# A helical minibinder on an acidic surface

How does a small protein hold on to a surface where carboxylates lie beside exposed hydrocarbon? Charged groups give up water reluctantly, while nonpolar groups gain from being covered, and a binder has to accommodate both. That was the problem posed by our target, a transcription-repair-coupling factor C-terminal domain-containing protein from Gammaproteobacteria.

The target sequence was: MPDVHTRLIMYKRIANAPSLQALDDIQVEMIDRFGLLPEQAEALIKTTELKLKATPLKIRKINFGAQGGYILFDEQGTIEPLKIVNLIQMQPSHYKLDGQNKLQLLLELPSFSERCQALETLLAQLSR

The starting binder, 77 residues long, was: SMSPDEIMAMLKGMSKEEKVKAIKKIVEKMKEEAEKEVEEAKKKGKLSKLEYQSKMKTVKKQARLQKKVLLRRVARQ

Predicted starting complex, target first:
């Protein structure tokens, strides 16, 4: 990995990527120039990917920790109720709806990897 | 693991068509070796199902990006 100044610039570019394509292009540039993606960069890339996937779903807040968490939707959100019902019916011990706009995830997710994968799977199921 | 500079140096002297074929084979082999390491970790009980899925996605993504880098270098020659 390059010097501290260059690392900070690259991390800012990753975190502020406006699209998944832009993020992909940043990753290609990093591999071409430096040959390495350290764990910190991979974690930031994964976090940014998840934010970008969540944006079209009008998600206002995501709070996931080791004991699970929740997704808070905009009250004027566009999530199809049938998708949420299907999700809960398929895995009722894992998901619970709290009011009109909060989807609770009732899973133990001790690692960052597990939290990211669970969130990515959930966002994919909620996407159009 | 080999850097893009090291891989391109191994291919010096080949035609563009030969470099493209070699790059695809090299990257596929590197991907398969990385996948094998993730599979072995799973069998040893070191990875949950979710961790396994995440690591396999990362391996596949890295192979795609490495191939893209190398093929772009060939195209620029």
């Amino acid at each position: 990995m390059p010097d501290v100044h260059t690392r900070l610039i690259m991390y800012k570019r990753i975190a502020n990527a406006p699209s998944l394509q832009a993020l992909d292009d940043i990753q290609v540039e990093m591999i071409d120039r430096f040959g390495l993606l350290p764990e910190q960069a991979e974690a930031l890339i994964k976090t940014t990917e998840l934010k970008l996937k969540a944006t079209p779903l009008k998600i206002r807040k995501i709070n996931f920790g080791a004991q699970g968490g929740y997704i808070l939707f905009d009250e004027q959100g566009t999530i199809e109720p049938l998708k949420i019902v299907n999700l809960i019916q398929m895995q009722p011990s894992h998901y619970k709806l709290d009011g009109q706009n909060k989807l609770q995830l009732l899973l133990e997710l001790p690692s960052f990897s597990e939290r990211c994968q669970a969130l990515e799977t959930l966002l994919a199921q909620l996407s159009r | 693991s080999m850097s893009p500079d090291e891989i391109m140096a191994m291919l010096k002297g080949m035609s563009k068509e030969e470099k493209v074929k070699a790059i695809k084979k090299i990257v596929e082999k590197m991907k398969e070796e990385a996948e094998k390491e993730v599979e072995e970790a799973k069998k040893k009980g070191k990875l949950s199902k979710l961790e396994y899925q995440s690591k396999m996605k990362t391996v596949k993504k890295q192979a795609r990006l490495q191939k893209k880098v190398l093929l772009r270098r060939v195209a620029r020659q």

Every structure here was predicted, and every binding outcome was computed from those structures rather than measured. A script chose the edits, and each mutant was built on and compared with the best design up to that point, which I will call the reference.

## Along the binder's third helix

We began with Gln62→Phe. Set against the starting design, this mutant was predicted to bind far more strongly. The glutamine had made a hydrogen bond to the target's Glu42, whereas the phenylalanine packed against its Ile31 and Leu36. Covering those nonpolar side chains was probably worth more than a hydrogen bond that water could also supply. This mutant became the reference.

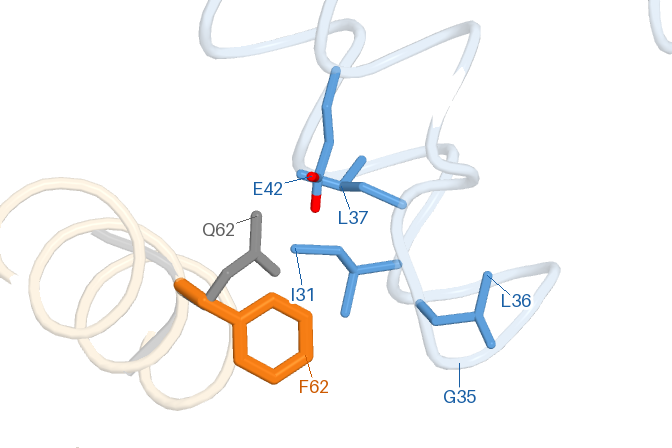
Gln62→Phe near Ile31, Leu36 and Glu42, with the old side chain in gray, the new one in orange and target residues in blue. The close-ups each come from a single predicted structure, whose polar contacts are dashed; some don't hold up in repeat predictions, and the text doesn't count them.

The Lys57→Ser mutant showed better predicted binding. The lysine had lain against the target's Gln117 and formed a salt bridge with Glu120; the serine only grazed Gln117. Nearby, binder Leu50 gained contact with target Ala118 and binder Ser54 a backbone hydrogen bond to Gln117, although binder Glu51 lost its hydrogen bond to target Ser111. Perhaps a small, neutral side chain let the helix settle more comfortably. Ser57 was carried forward.

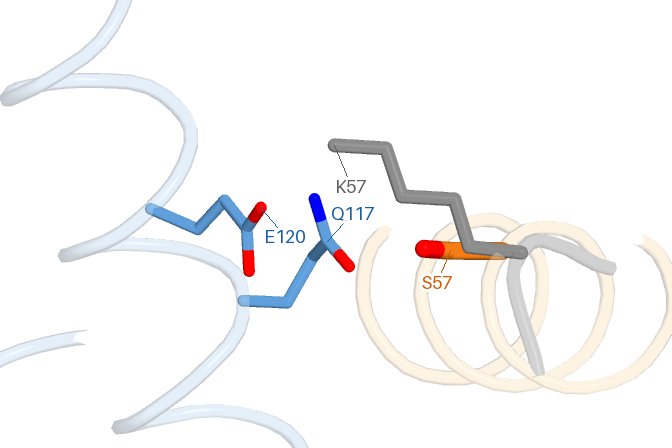
Lys57→Ser beside the target's Gln117 and Glu120.

Given Arg73→Gly, predicted binding dropped sharply. The arginine had held the target's Asp32 through a salt bridge and a hydrogen bond to its backbone. With glycine, the binder could no longer be placed reliably. That suggested an anchoring role for the arginine, though glycine may also have loosened the helix.

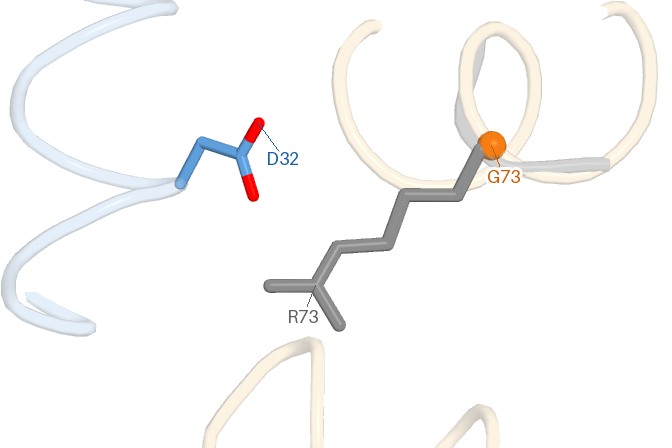
Arg73→Gly near target Asp32, with the mutant laid onto the earlier design's pose.

For Gln66→Gly, the calculation gave a loss in affinity. The glutamine had only brushed the target's Ile31, and glycine made no lasting contact. However, the binder's Pro4 and Phe62 also came away from Ile31, so the cost may have lain in disturbing the surrounding packing.

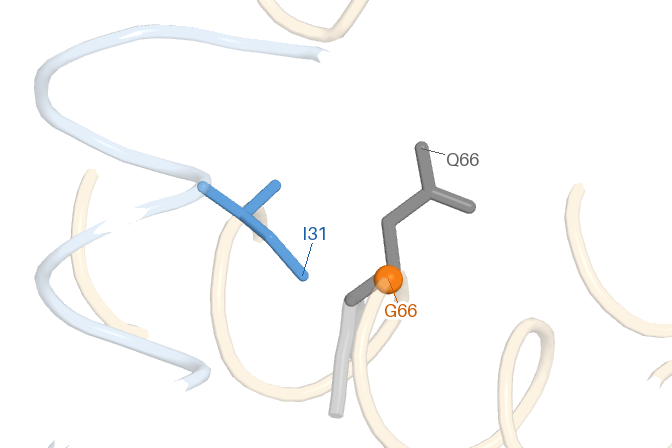
Gln66→Gly beside the target's Ile31.

With Arg76→Lys introduced, predicted affinity held steady. Near the binder's C-terminus, the arginine had just reached the target's Asp32, and the lysine found no regular partner. That marginal contact seemed to contribute little, and the reference kept its arginine.

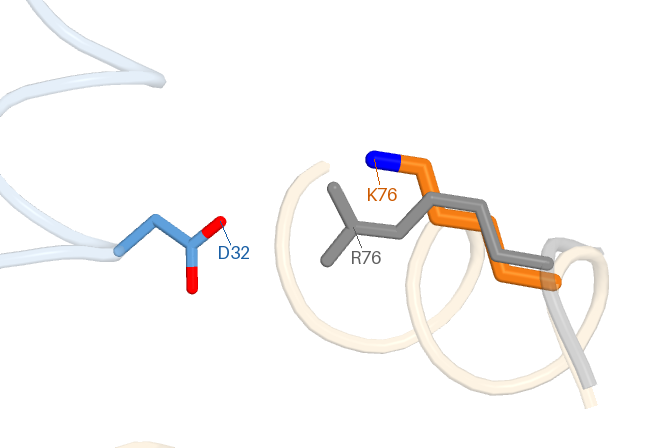
Arg76→Lys near the target's Asp32.

## Around the target's Glu114 and Gln117

Predicted affinity for the Glu51→Ile mutant stayed about the same. At the start of the third helix, the glutamate had rested against the target's Glu114 despite their like charges. Isoleucine kept the packing without the charge, to no evident benefit, perhaps because water already screened the repulsion. The edit was not retained.

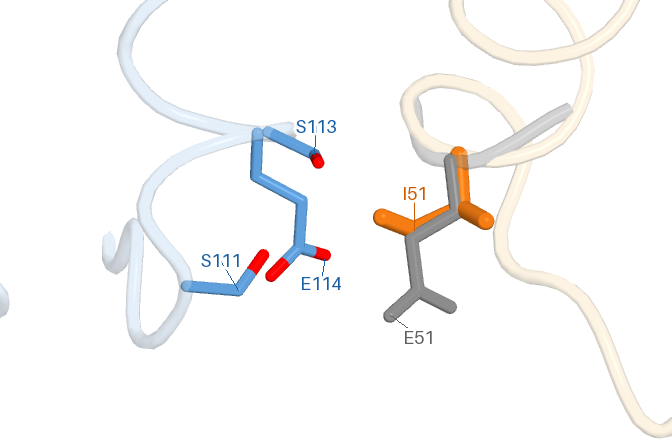
Glu51→Ile beside the target's Ser111, Ser113 and Glu114.

The Ser54→Ala mutant was indistinguishable from the reference in predicted binding. Alanine still packed against the target's Gln117, but lacked the serine's hydrogen bond to Ser113 and the backbone hydrogen bond to Gln117. Those bonds appeared dispensable, though Ser54 stayed in the reference.

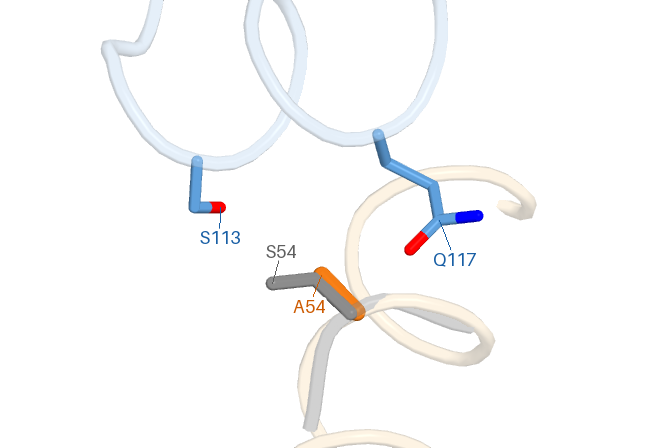
Ser54→Ala near the target's Ser113 and Gln117.

The mutant combining Leu50→Asp and Glu51→Gln showed much poorer predicted binding. The leucine had covered the target's Glu114, Gln117 and Ala118; the aspartate touched only Glu114, bringing like charges together. Gln51 made no steady contact. The binder also lost the hydrogen bond from Ser48 to Glu114, along with Gln53's packing and Ser54's backbone bond at Gln117. Since position 51 had tolerated a change, I suspected the aspartate, but this pair could not separate the edits.

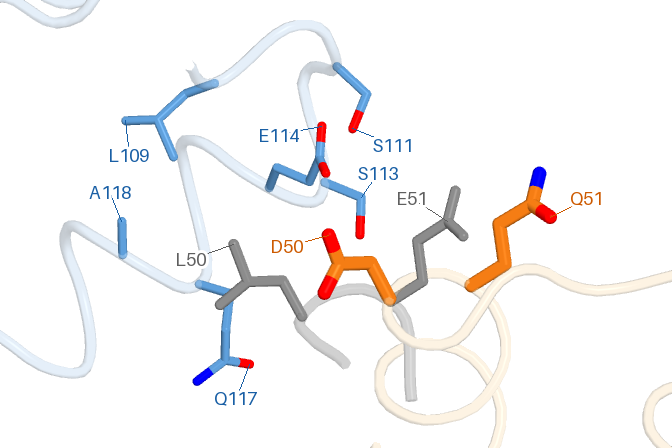
Leu50→Asp and Glu51→Gln facing the target's Glu114, Gln117 and Ala118.

## Between the ends of the interface

Given Arg64→Lys together with Arg76→His, modelled binding dropped. Arg64 had formed a salt bridge with the target's Asp24, which lysine did not maintain despite having the same charge. His76 lost the faint contact with target Asp32. Elsewhere, binder Pro4 left target Ile31, and binder Leu50 left target Ala118. Arginine's broad guanidinium group may have suited Asp24 better, although neither edit was tested alone.

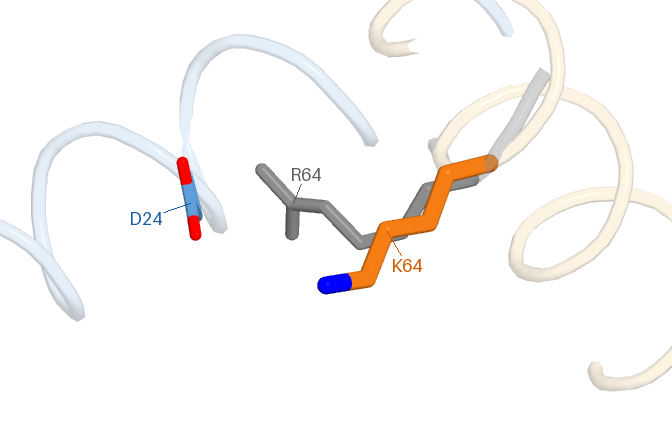
Arg64→Lys beside the target's Asp24.

For Ser54→Asn with Ser57→Ala, the computed result was no real change in affinity. Asparagine reproduced the serine's contacts with the target's Ser113 and Gln117, while alanine gave up a light touch on Gln117. Binder Glu51 regained its bond to target Ser111, and binder Leu50 lost target Ala118. Both positions seemed to accept modest, neutral replacements, and the reference stood.

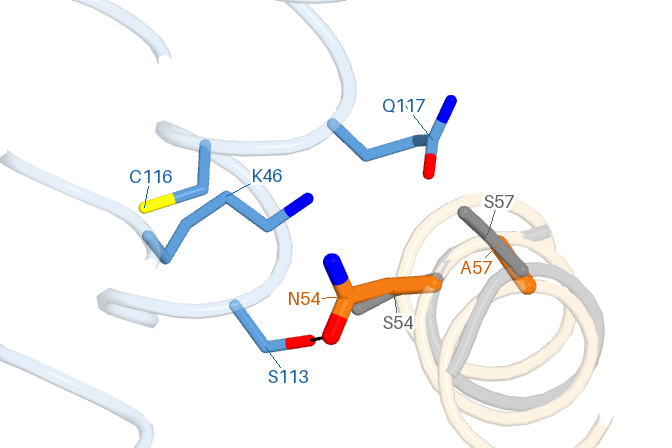
Ser54→Asn and Ser57→Ala near the target's Ser113 and Gln117.

With Leu65→Arg and Arg76→Asp introduced, predicted affinity fell steeply. The leucine had packed against the target's Asp24, Gln27 and Ile31. Arginine made a salt bridge to Asp24 and a hydrogen bond to Gln27, and packed on Gln27, Val28 and Ile31. But the binder lost Lys61's bond to Gln27 and Pro4's contact with Ile31, and Asp76 had no steady partner. Burying a charge at position 65 may have been costly, as may adding an acid near this acidic surface; the two effects could not be told apart.

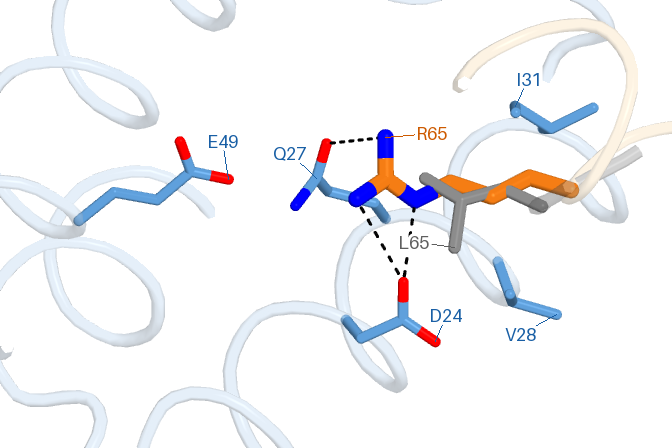
Leu65→Arg among the target's Asp24, Gln27, Val28 and Ile31.

Predicted affinity for the Leu50→Met mutant went down. Methionine kept the leucine's contacts with the target's Glu114, Gln117 and Ala118 and also reached Leu109, while binder Glu51 regained its bond to target Ser111. The contacts did not explain the loss, though the more flexible side chain may have cost more to hold still.

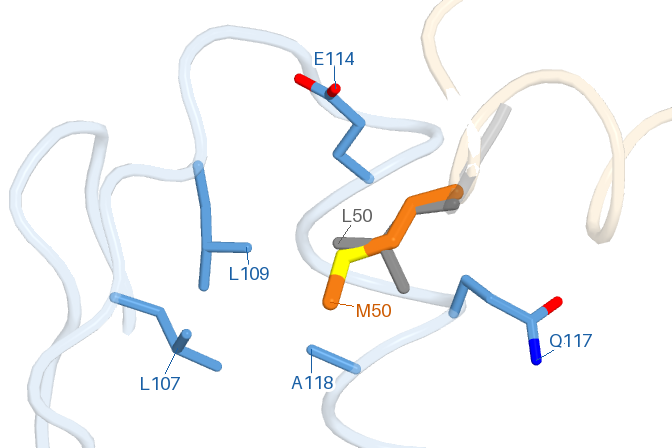
Leu50→Met near the target's Leu109, Glu114, Gln117 and Ala118.

## Over the target's Val28, Ile31 and Asp32

The mutant carrying Lys68→Ile and Val69→Ala was set against the reference, and its predicted binding was superior. Isoleucine took over the lysine's packing on the target's Val28. The valine had touched Val28, Ile31 and Asp32, whereas alanine touched only Asp32. Binder Leu65 now reached Val28 and binder Gln66 packed on Ile31, which Pro4 vacated. A nonpolar cover for Val28 and more room for neighbors could both have helped, so the credit belonged to the pair. Both edits entered the reference.

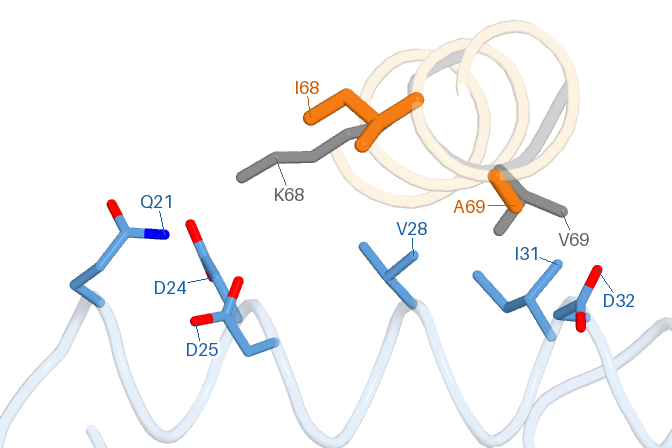
Lys68→Ile and Val69→Ala facing the target's Val28, Ile31 and Asp32.

The Pro4→Glu mutant showed far poorer predicted binding. This proline, in the binder's first helix, had rested on the target's Asp32. Glutamate lay against Ile31 instead, and binder Gln66 lost its packing there. A carboxylate was probably unwelcome on a nonpolar residue next to an acid, and the proline's rigidity may also have mattered.

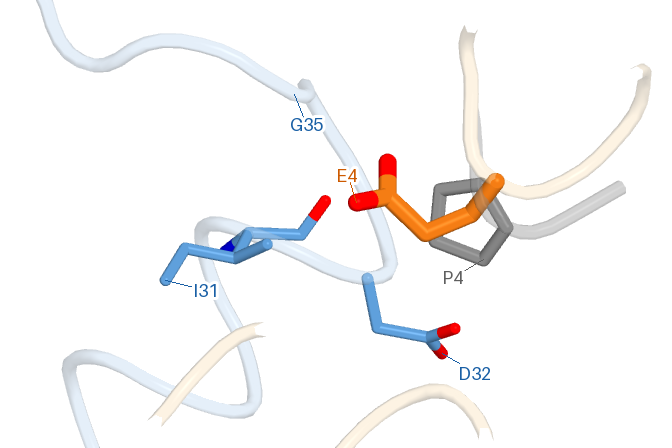
Pro4→Glu near the target's Ile31, Asp32 and Gly35.

## Across the length of the third helix

Given Ser57→Asp, predicted binding dropped a long way. Where serine had grazed the target's Gln117, aspartate put a negative charge close to Glu120. Binder Leu50 lost target Ala118, and the distant salt bridge from binder Arg72 to target Asp25 disappeared. Repulsion may have shifted the whole helix. Together with the lysine and alanine results, this suggested that position 57 was best left small and neutral.

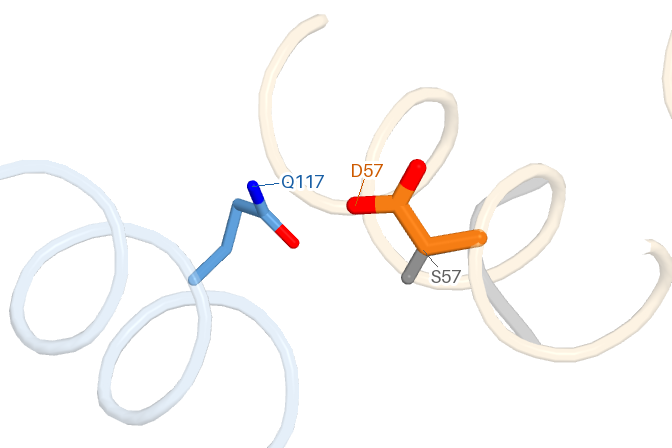
Ser57→Asp beside the target's Gln117.

For Glu51→Asn, the prediction was essentially no change in affinity. Like isoleucine earlier, asparagine packed against the target's Glu114 without the like charge. This position seemed largely indifferent to polarity, and Glu51 remained.

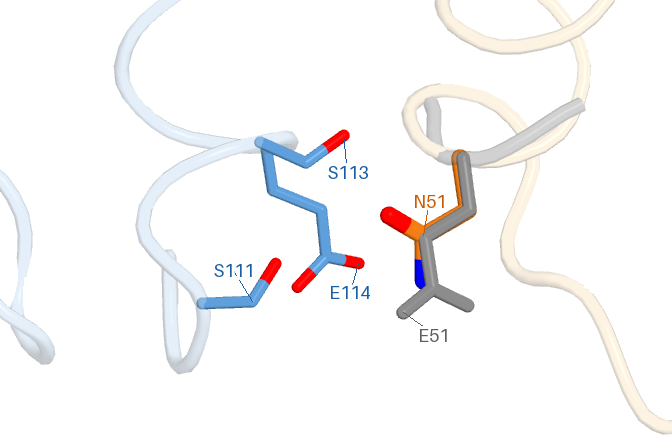
Glu51→Asn beside the target's Ser111, Ser113 and Glu114.

With Ser54→Asn and Leu65→Ala introduced, predicted affinity fell heavily. The serine had bonded to the target's Ser113 and Gln117, and the leucine had spanned its Asp24, Gln27, Val28 and Ile31. The mutant yielded no dependable binding geometry from which to read new contacts. Asn54 had been tolerated in an earlier pair, so the loss of leucine's nonpolar bulk was the likelier cause, though it was not isolated.

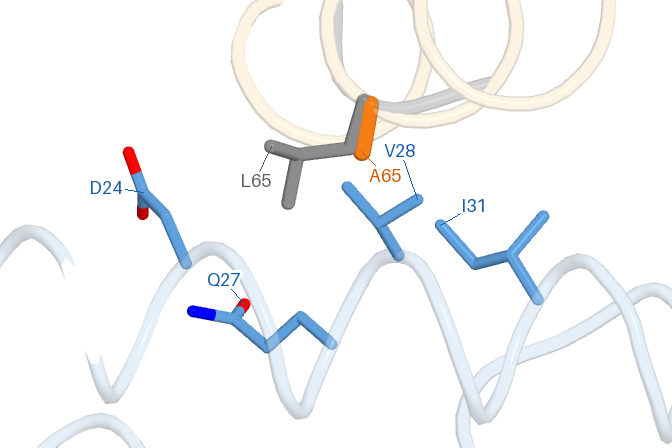
Leu65→Ala near the target's Asp24, Gln27, Val28 and Ile31, with the mutant laid onto the earlier design's pose.

Predicted affinity for Arg76→Lys, now made on the updated reference, stayed about the same. Lysine again dropped the arginine's slight contact with the target's Asp32, consistent with a peripheral position. The edit was not kept.

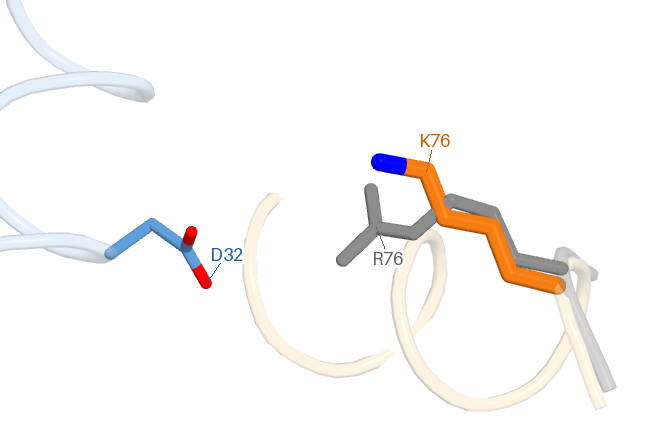
Arg76→Lys near the target's Asp32.

## The whole interface

The best design overall carried Lys57→Ser, Gln62→Phe, Lys68→Ile and Val69→Ala. It was predicted to bind far better than the starting design, and its interface was modelled with confidence.

Its sequence was: SMSPDEIMAMLKGMSKEEKVKAIKKIVEKMKEEAEKEVEEAKKKGKLSKLEYQSKMSTVKKFARLQKIALLRRVARQ

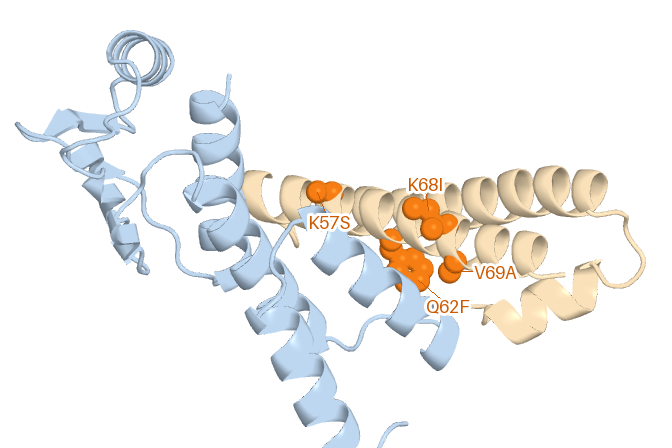
The final complex, with the target in pale blue, the binder in pale orange and side chains that differ from the start as orange spheres.

So what did this target want? The predictions favored a nonpolar center over its Val28, Ile31 and Leu36, with an aromatic ring at binder position 62, leucine at 65, and isoleucine at 68 paired with a small alanine at 69. Pro4 and Gln66 were worth keeping beside that center. Around it, the favored design met the target's acids with basic side chains: Arg73 at Asp32, most clearly, and Arg64 at Asp24, with the untested Lys61 and Arg72 at Glu49 and Asp25.

At the other end, the predictions favored leucine at binder position 50, over the target's Glu114, Gln117 and Ala118, and a small, neutral residue at 57. Positions 51 and 54 allowed some freedom, and 76 accepted lysine. They disfavored acids at 4 and 57 and glycine at 66 and 73, and, on the evidence of paired edits, an acid at 50 and a charged or much smaller residue at 65. Extra contacts alone did not ensure better predicted binding; the models favored covering the target's nonpolar patch while keeping new negative charge away from its carboxylates.